Side-chain substitutions in a minibinder for a cellobiose-specific IIA component

The target was the cellobiose-specific IIA component of the phosphotransferase system of Propionibacterium.

Target sequence: MPPSSTVWLMDDGRSGAPAGASSQPDNPTSELSTFSFRIIALAGEAHSLAVQSIRASQHSDFAEAGTLLERAEARLTDCHEVQTEALTAHARGEQLPVDILLIHAQDHLSMASTMIEDAQVFLDIYRRLATSPANPIPLEE

The site was a largely helical surface. Along one stretch, polar His80, Glu81, Gln83 and Thr84 gave way to nonpolar Leu87 and Ala91 and then to Arg92, while Leu109 and Ser110 lay nearby. An 83-residue minibinder faced this surface with its third and fourth helices.

Starting binder sequence: MSEMERKSEALKEALRRLHDLGTEEELEEAGRKVDEFAEAARREGKSDIAFRAKFIFMKVKEEEGEEQKYKIKALIIFLNMAV

The predicted pose of the binder on its target:
């Protein structure tokens, strides 16, 4: 049984192999590792954008927060496309050992998804606070 | 057994029937089971799993023939890994 996803807590979503990393063109395992690294990279981008959206919300930059969240959601959609294609390739009999790298990649996707949900909640909360009666109206600029 | 686990098993059964029979009736049944699973997953705080299951099923509906069958299997594989 593969270990849990705790290793990715030291996650640097930018740690994927550089573009020139050698792989054999006919090696299905190499292609499946590519799916996993693509998922991790896209999930890392989605997560980063969601965090930036939360920061924009904290500064009452709600238009920017919305734009960042839309970009985060687009990256997450790209993750889902890649995940679906990886699972489909496995179903076709293209060699995909269900291995620790693919499982780890899906944990990154789940974390990015959760961060995006949280970012939407924070946007709603900070927007309400900005218009709440408990939030005094500044008298001067 | 949790509600999410029960719904996952019911969904996998519907997906296997869809894979084998390929009828519109089985497709509609699988769609209902996906929705029931997704709702159970959301109630357990696993909205990401709910979304992913519905996303893969959307891809099943967009395909025909052998590619559709492969995506049905992909959804079953996802459920086995996620639940």
């Amino acid at each position: 049984m593969p270990p849990s996803s705790t290793v990715w807590l030291m996650d640097d979503g930018r740690s994927g192999a550089p573009a020139g990393a050698s792989s054999q063109p006919d090696n299905p395992t190499s292609e499946l590792s590519t799916f996993s690294f693509r998922i991790i990279a896209l999930a890392g981008e989605a997560h980063s954008l969601a965090v930036q959206s939360i920061r924009a919300s904290q500064h009452s930059d709600f238009a920017e927060a919305g734009t960042l969240l839309e970009r985060a959601e687009a990256r997450l959609t790209d993750c889902h496309e890649v995940q679906t294609e990886a699972l489909t390739a496995h179903a076709r009999g293209e060699q995909l050992p269900v291995d620790i790298l693919l499982i780890h990649a899906q944990d990154h996707l789940s974390m990015a998804s959760t961060m995006i949900e949280d970012a939407q909640v924070f946007l709603d909360i900070y927007r309400r606070l900005a218009t709440s009666p408990a939030n005094p109206i500044p008298l001067e600029e | 057994m949790s509600e999410m686990e029960r719904k996952s098993e019911a969904l996998k059964e519907a997906l296997r029937r869809l894979h084998d029979l390929g009828t519109e009736e089985e497709l509609e049944e699988a769609g209902r089971k996906v929705d029931e699973f997704a709702e159970a997953a959301r109630r357990e705080g696993k909205s990401d799993i709910a979304f992913r299951a519905k996303f893969i099923f959307m891809k099943v509906k967009e395909e025909e023939g052998e590619e559709q069958k492969y995506k049905i299997k992909a959804l079953i594989i996802f459920l086995n890994m996620a639940v």

All structures and binding changes described here were predicted by computation, and none was observed in an experiment. Each variant was made from the best design so far, called the baseline, and compared with it.

Variant 1 had lysine in place of Arg16 and histidine in place of Phe51. Arg16, in helix 1, had no lasting contact with the target, while Phe51, in helix 3, rested against target His80. The variant was predicted to be a stronger binder than the starting design and became the baseline, carrying both substitutions forward. Lys16 remained off the interface, and His51 only grazed His80. A smaller, more polar ring may have suited this polar neighborhood, but the contacts did not explain the gain, and neither substitution was tested alone.

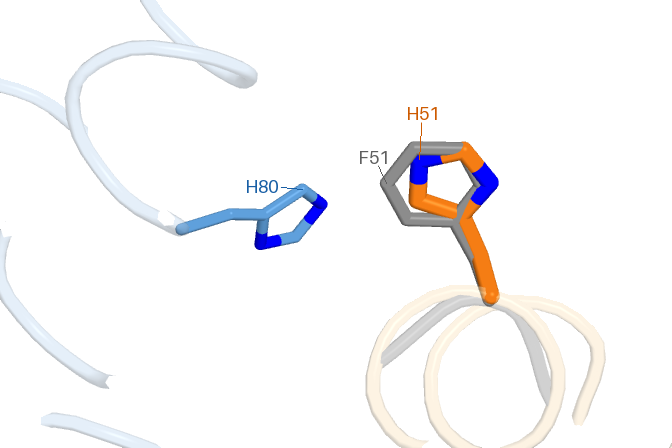
Histidine (orange) in place of Phe51 (gray) beside target His80 (blue), with the old binder laid onto the new pose. Throughout, dashed lines are the polar contacts of just the one model drawn; some don't hold up in repeat predictions, and the text doesn't count them.

Variant 2 had glutamine in place of Lys59 and methionine in place of Ile77. Lys59, in helix 3, formed a salt bridge with target Glu81 and touched Thr84; Ile77, in helix 4, lay against target Leu87, His90 and Ala91. Relative to the baseline, the variant was expected to bind far worse. Met77 kept the same partners, but Gln59 lost the salt bridge, and binder Asp48 no longer packed against target Ser110. The missing charge pair was a likely cause, although flexible methionine may also have been costlier to hold in place than isoleucine.

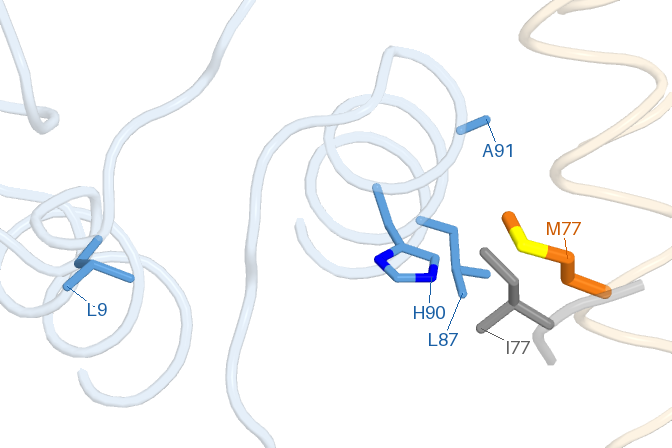
Methionine in place of Ile77, with target Leu9, Leu87, His90 and Ala91.

Variant 3 changed helix 4, with aspartate in place of Glu67 and leucine in place of Ala74. Glu67 formed a salt bridge with target Arg92, and Ala74 sat against target Leu87. The predicted effect on affinity was strongly detrimental. No reliable bound arrangement emerged, so the new contacts were unknown. Leucine may have been too bulky for a space that held a methyl group, and the shorter aspartate may have reached Arg92 poorly.

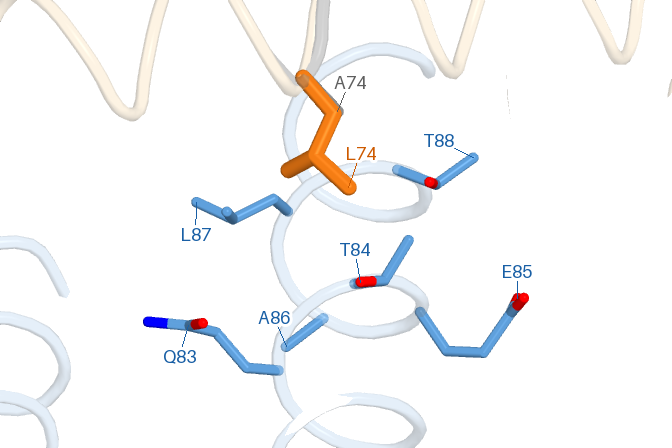
Leucine in place of Ala74, laid onto the earlier design's pose, with target Gln83 through Thr88.

Variant 4 had threonine in place of His51, which grazed target His80, and serine in place of Ala74, the neighbor of target Leu87. Against the baseline, it likely lost on modelled binding. Both new residues kept their predecessors' contacts, leaving no obvious explanation. One possibility was that the serine hydroxyl gave up water without finding a polar partner on the leucine side chain.

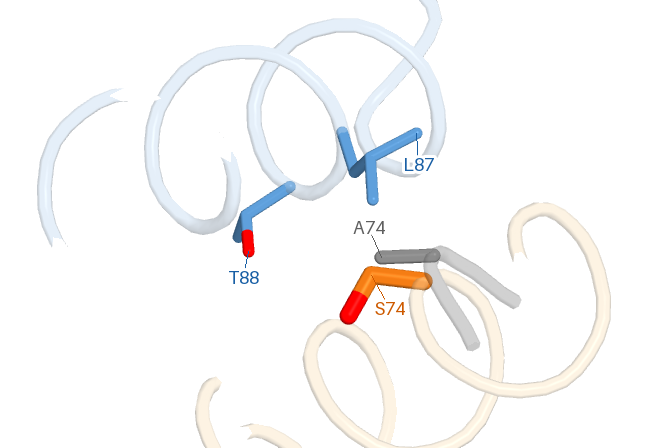
Serine in place of Ala74, with target Leu87 and Thr88.

Variant 5 had aspartate in place of Tyr70 and arginine in place of Lys71, both in helix 4. Tyr70 leaned on target Arg92, while Lys71 touched target Thr84 and Thr88 and lay near the like charge of Arg92. The variant was computed to be a weaker binder than the baseline. Asp70 gained a salt bridge to Arg92, and Arg71 a hydrogen bond to Thr88, but binder Asp48, Arg52 and Lys59 all lost some packing. The new polar bonds on helix 4 may have come at the expense of the fit of helix 3.

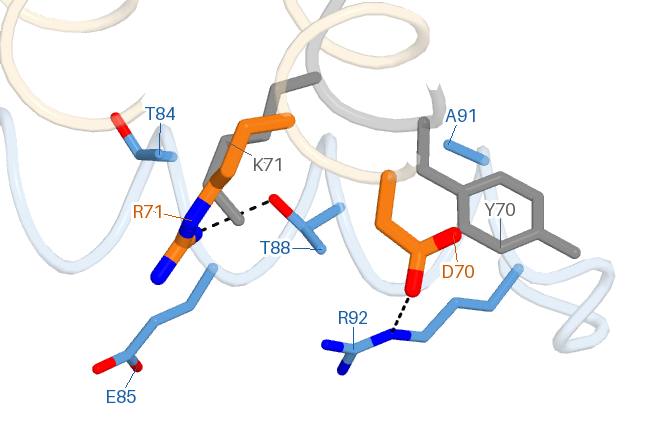
Aspartate in place of Tyr70 and arginine in place of Lys71, with target Thr84, Glu85, Thr88, Ala91 and Arg92.

Variant 6 had valine in place of Phe55 and proline in place of Ile77. Phe55, in helix 3, covered target His80 and Glu81, and Ile77 met target Leu87, His90 and Ala91. Relative to the baseline, predicted binding was far worse, and the binder could not be placed with confidence. Proline lacks the backbone amide hydrogen that a helix needs and probably disturbed helix 4, while valine offered much less surface than an aromatic ring.

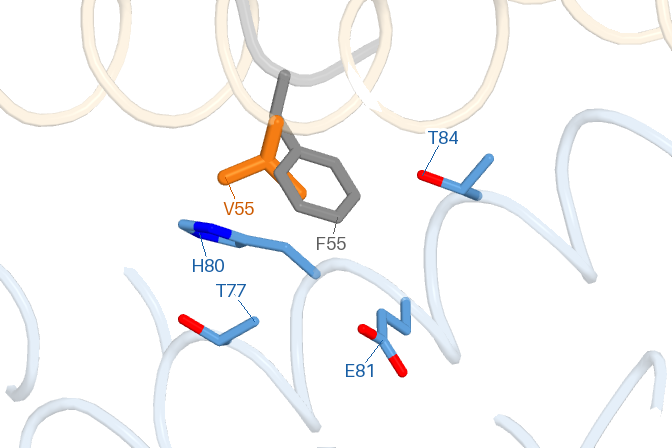
Valine in place of Phe55, with target Thr77, His80, Glu81 and Thr84.

Variant 7 had glutamate in place of Ser47, a helix 3 residue that brushed target Glu117, and alanine in place of Glu67, the partner of target Arg92. The expected effect on affinity was detrimental. Glu47 still only brushed Glu117, and Ala67 had no stable contact. Loss of the salt bridge was a plausible cause, perhaps compounded by bringing one carboxylate near another.

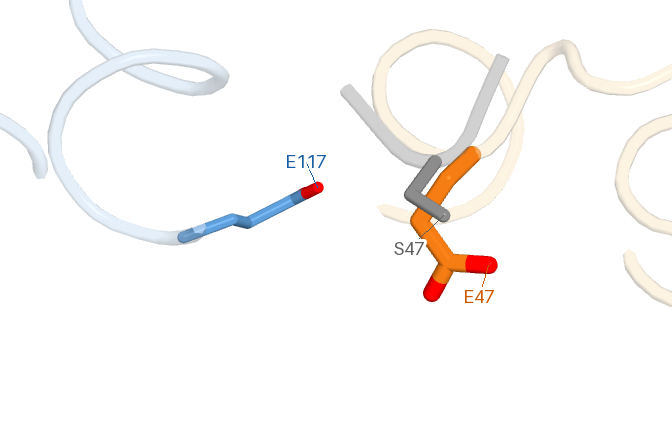
Glutamate in place of Ser47, with target Glu117.

Variant 8 had tyrosine in place of His19, in helix 1, and valine in place of Ile76, in helix 4. Neither original residue engaged the target consistently. The variant roughly tied with the baseline on predicted binding and was not carried forward. Near the target's amino terminus, Tyr19 touched Trp8 and hydrogen-bonded to Asp12, while Val76 met Thr6, Trp8 and Leu9. That segment may have been too mobile to reward contact, or any gain may have been offset by binder Asp48 losing its packing against target Ser110.

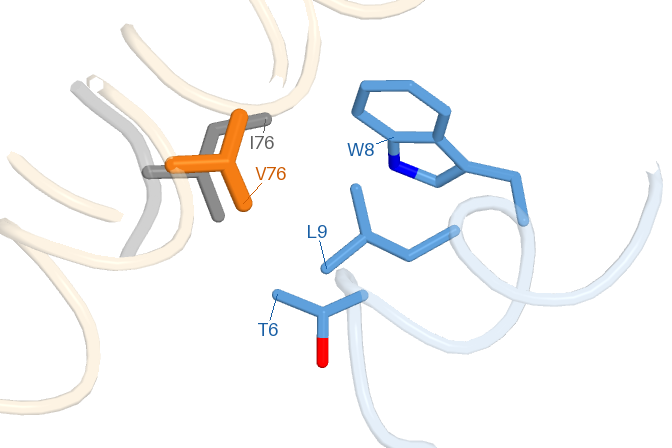
Valine in place of Ile76, with target Thr6, Trp8 and Leu9.

Variant 9 had lysine in place of Asp48 and leucine in place of Ala74. Asp48, in helix 3, hydrogen-bonded to target Ser110 and touched Ser113; Ala74 adjoined target Leu87. The variant was modelled as a far weaker binder than the baseline and yielded no trustworthy complex. Lysine could not accept a hydrogen bond as aspartate could, but possible crowding by Leu74 made the cost of the charge reversal impossible to separate.

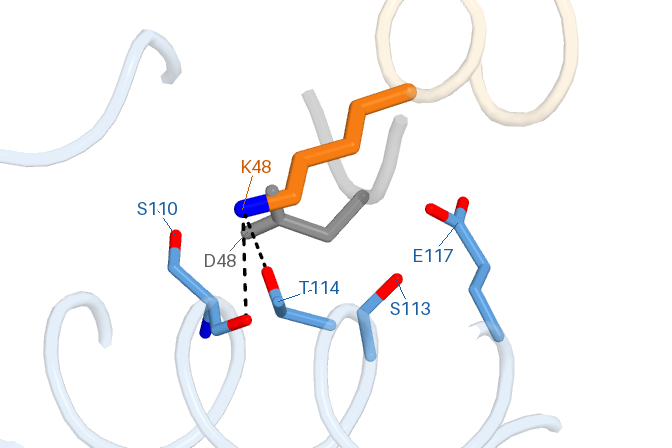
Lysine in place of Asp48, with target Ser110, Ser113, Thr114 and Glu117.

Variant 10 had tyrosine in place of His51, which lightly touched target His80, and lysine in place of Tyr70, which lay against target Arg92. It was expected to bind far worse than the baseline. Tyr51 packed against His80, but Lys70 met target Thr88 instead of Arg92, and the salt bridge from binder Glu67 disappeared. Exchanging an aromatic ring for a positive charge probably made this region less hospitable to the target's arginine.

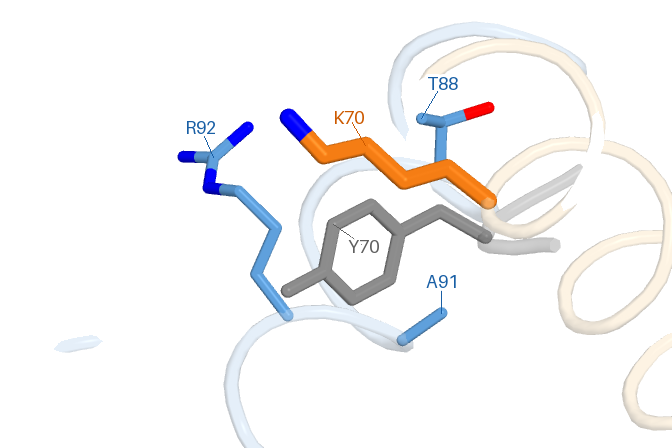
Lysine in place of Tyr70, with target Thr88, Ala91 and Arg92.

Variant 11 had asparagine in place of His19, which was off the interface, and lysine in place of Arg52. From helix 3, Arg52 touched target His80 and Leu109 and hydrogen-bonded to Ser110. The computed effect on affinity was detrimental. Asn19 found no partner, and Lys52 bonded instead to target Gln83 and the backbone of His80. These bonds apparently did not repay the loss of the Leu109 and Ser110 contacts together with reduced packing by binder Asp48 and Lys59.

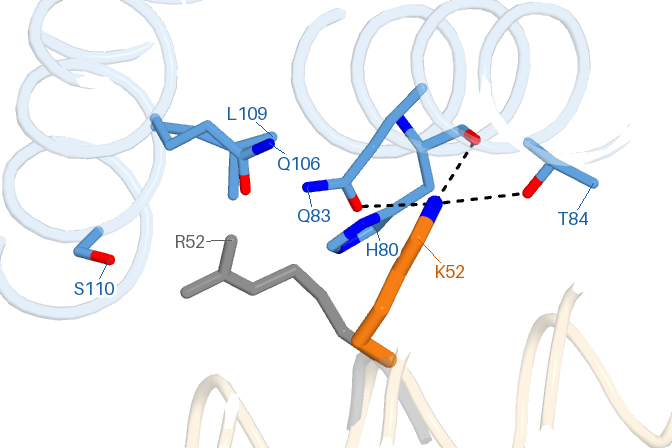
Lysine in place of Arg52, with target His80, Gln83, Thr84, Gln106, Leu109 and Ser110.

Variant 12 had methionine in place of the unengaged His19 and isoleucine in place of Ala74, which faced target Leu87. Against the baseline, it lost heavily on predicted binding, and its position on the target was uncertain. Every enlargement of Ala74 to a branched hydrocarbon had given this result, whatever the accompanying substitution, which suggested that there was little room beside Leu87.

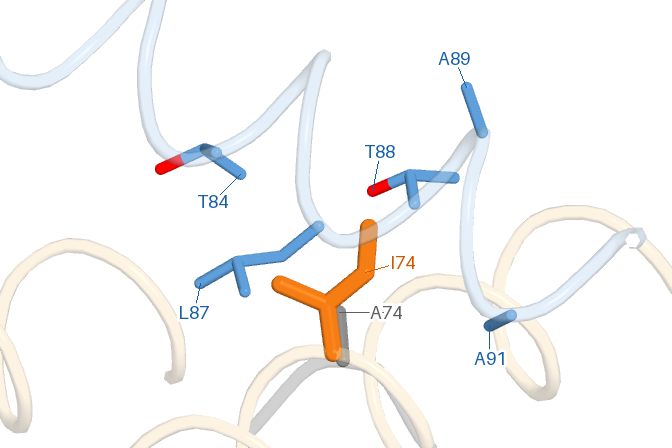
Isoleucine in place of Ala74, laid onto the earlier design's pose, with target Thr84, Leu87, Thr88, Ala89 and Ala91.

Variant 13 had tyrosine in place of Ser47, at the edge of target Glu117, and threonine in place of Glu67, which paired with target Arg92. It was predicted to be a weaker binder than the baseline. Neither new residue held a contact, and packing was lost between binder Lys71 and target Thr84 and between binder Phe78 and target Leu87. As in variant 7, the missing salt bridge was a likely contributor.

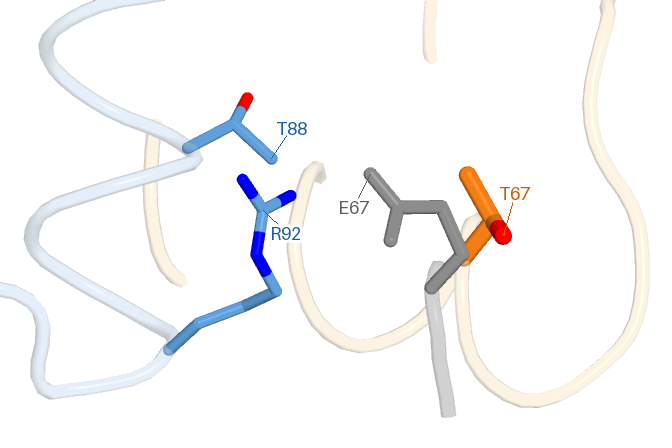
Threonine in place of Glu67, with target Thr88 and Arg92.

Variant 14 had valine in place of Phe55, which lay over target His80 and Glu81, and arginine in place of Glu67, the counter-charge to target Arg92. Relative to the baseline, modelled binding was far worse, with no dependable bound structure. Arg67 would presumably have repelled Arg92, and the loss of aromatic packing may have added to the penalty.

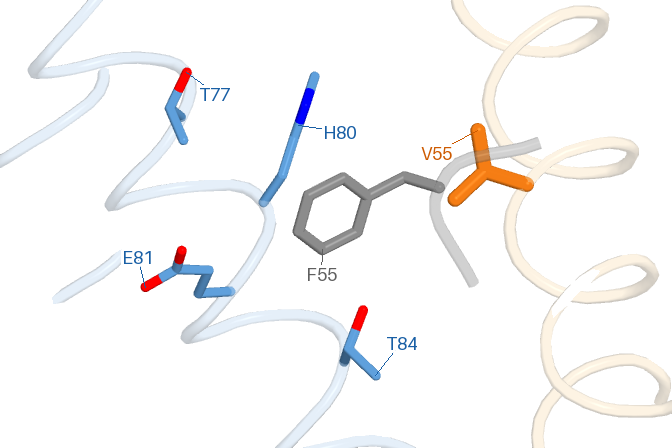
Valine in place of Phe55, beside target Thr77, His80, Glu81 and Thr84.

Variant 15 had glutamine in place of Arg52 and tyrosine in place of Phe78. Arg52 reached target His80, Leu109 and Ser110, and Phe78, in helix 4, rested on target Leu87. The predicted effect on affinity was beneficial, and both substitutions entered the baseline. Gln52 hydrogen-bonded to target Gln83, Thr84 and both the backbone and side chain of His80. Tyr78 kept Leu87 and added Gln83, while binder Phe55 gained a contact with Thr84 and Lys59 lost its own. An amide can both donate and accept hydrogen bonds, which may explain why glutamine suited this polar patch better than lysine, solely a donor. The gain could also have come from Tyr78.

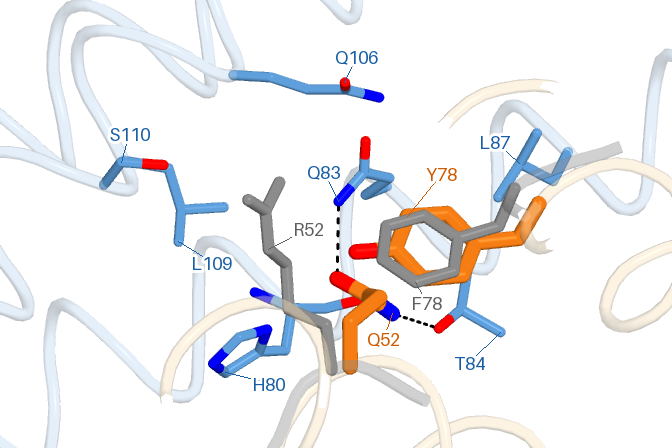
Glutamine in place of Arg52 and tyrosine in place of Phe78, with target His80, Gln83, Thr84, Leu87, Gln106, Leu109 and Ser110.

Variant 16 had tyrosine in place of His19, still without a partner, and alanine in place of His51, which now packed against target His80. Against the new baseline, it likely tied on computed binding, and it was not retained. Tyr19 made no lasting contact this time. Ala51 still touched His80, although binder Ile77 and Tyr78 lost some packing. A ring at position 51 therefore seemed dispensable.

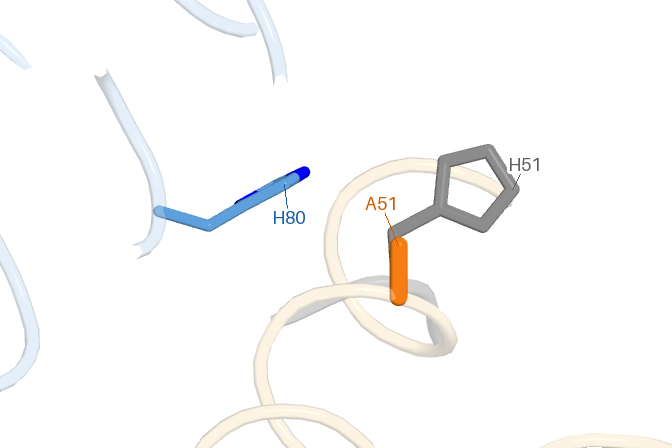
Alanine in place of His51, with target His80.

The best design overall was variant 15, containing Lys16, His51, Gln52 and Tyr78. It was predicted to bind better than the starting design, and its interface was modelled with confidence.

Final binder sequence: MSEMERKSEALKEALKRLHDLGTEEELEEAGRKVDEFAEAARREGKSDIAHQAKFIFMKVKEEEGEEQKYKIKALIIYLNMAV

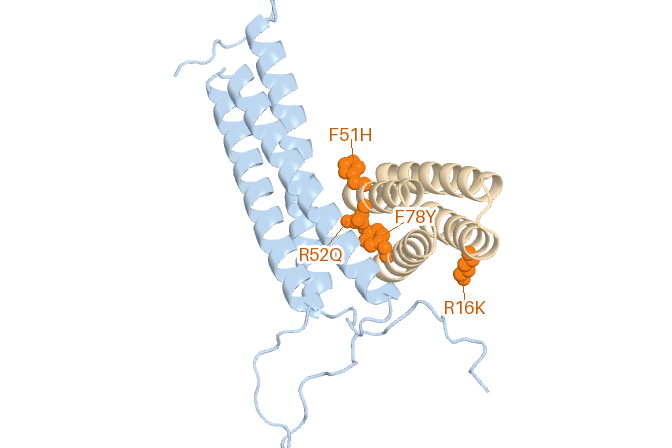
The whole final complex, with the target in pale blue, the binder in pale orange and the side chains that differ from the start as orange spheres.

Because substitutions came in pairs, the preference at each position remained an inference. On binder helix 3, the predictions favored aspartate at 48 for target Ser110, a neutral amide at 52 for His80, Gln83 and Thr84, an aromatic ring at 55 over His80 and Glu81, and a positive charge at 59 opposite Glu81. On helix 4, they favored glutamate at 67 and tyrosine at 70 around target Arg92, and small Ala74, nonpolar Ile77 and aromatic Tyr78 around target Leu87. Binder positions 19 and 51 appeared more tolerant, and contacts with the target's amino terminus brought no evident gain. The predictions disfavored enlarging Ala74, placing proline within helix 4, removing either salt bridge, reversing the charge of Asp48, and adding positive charge at 67 or 70 beside target Arg92.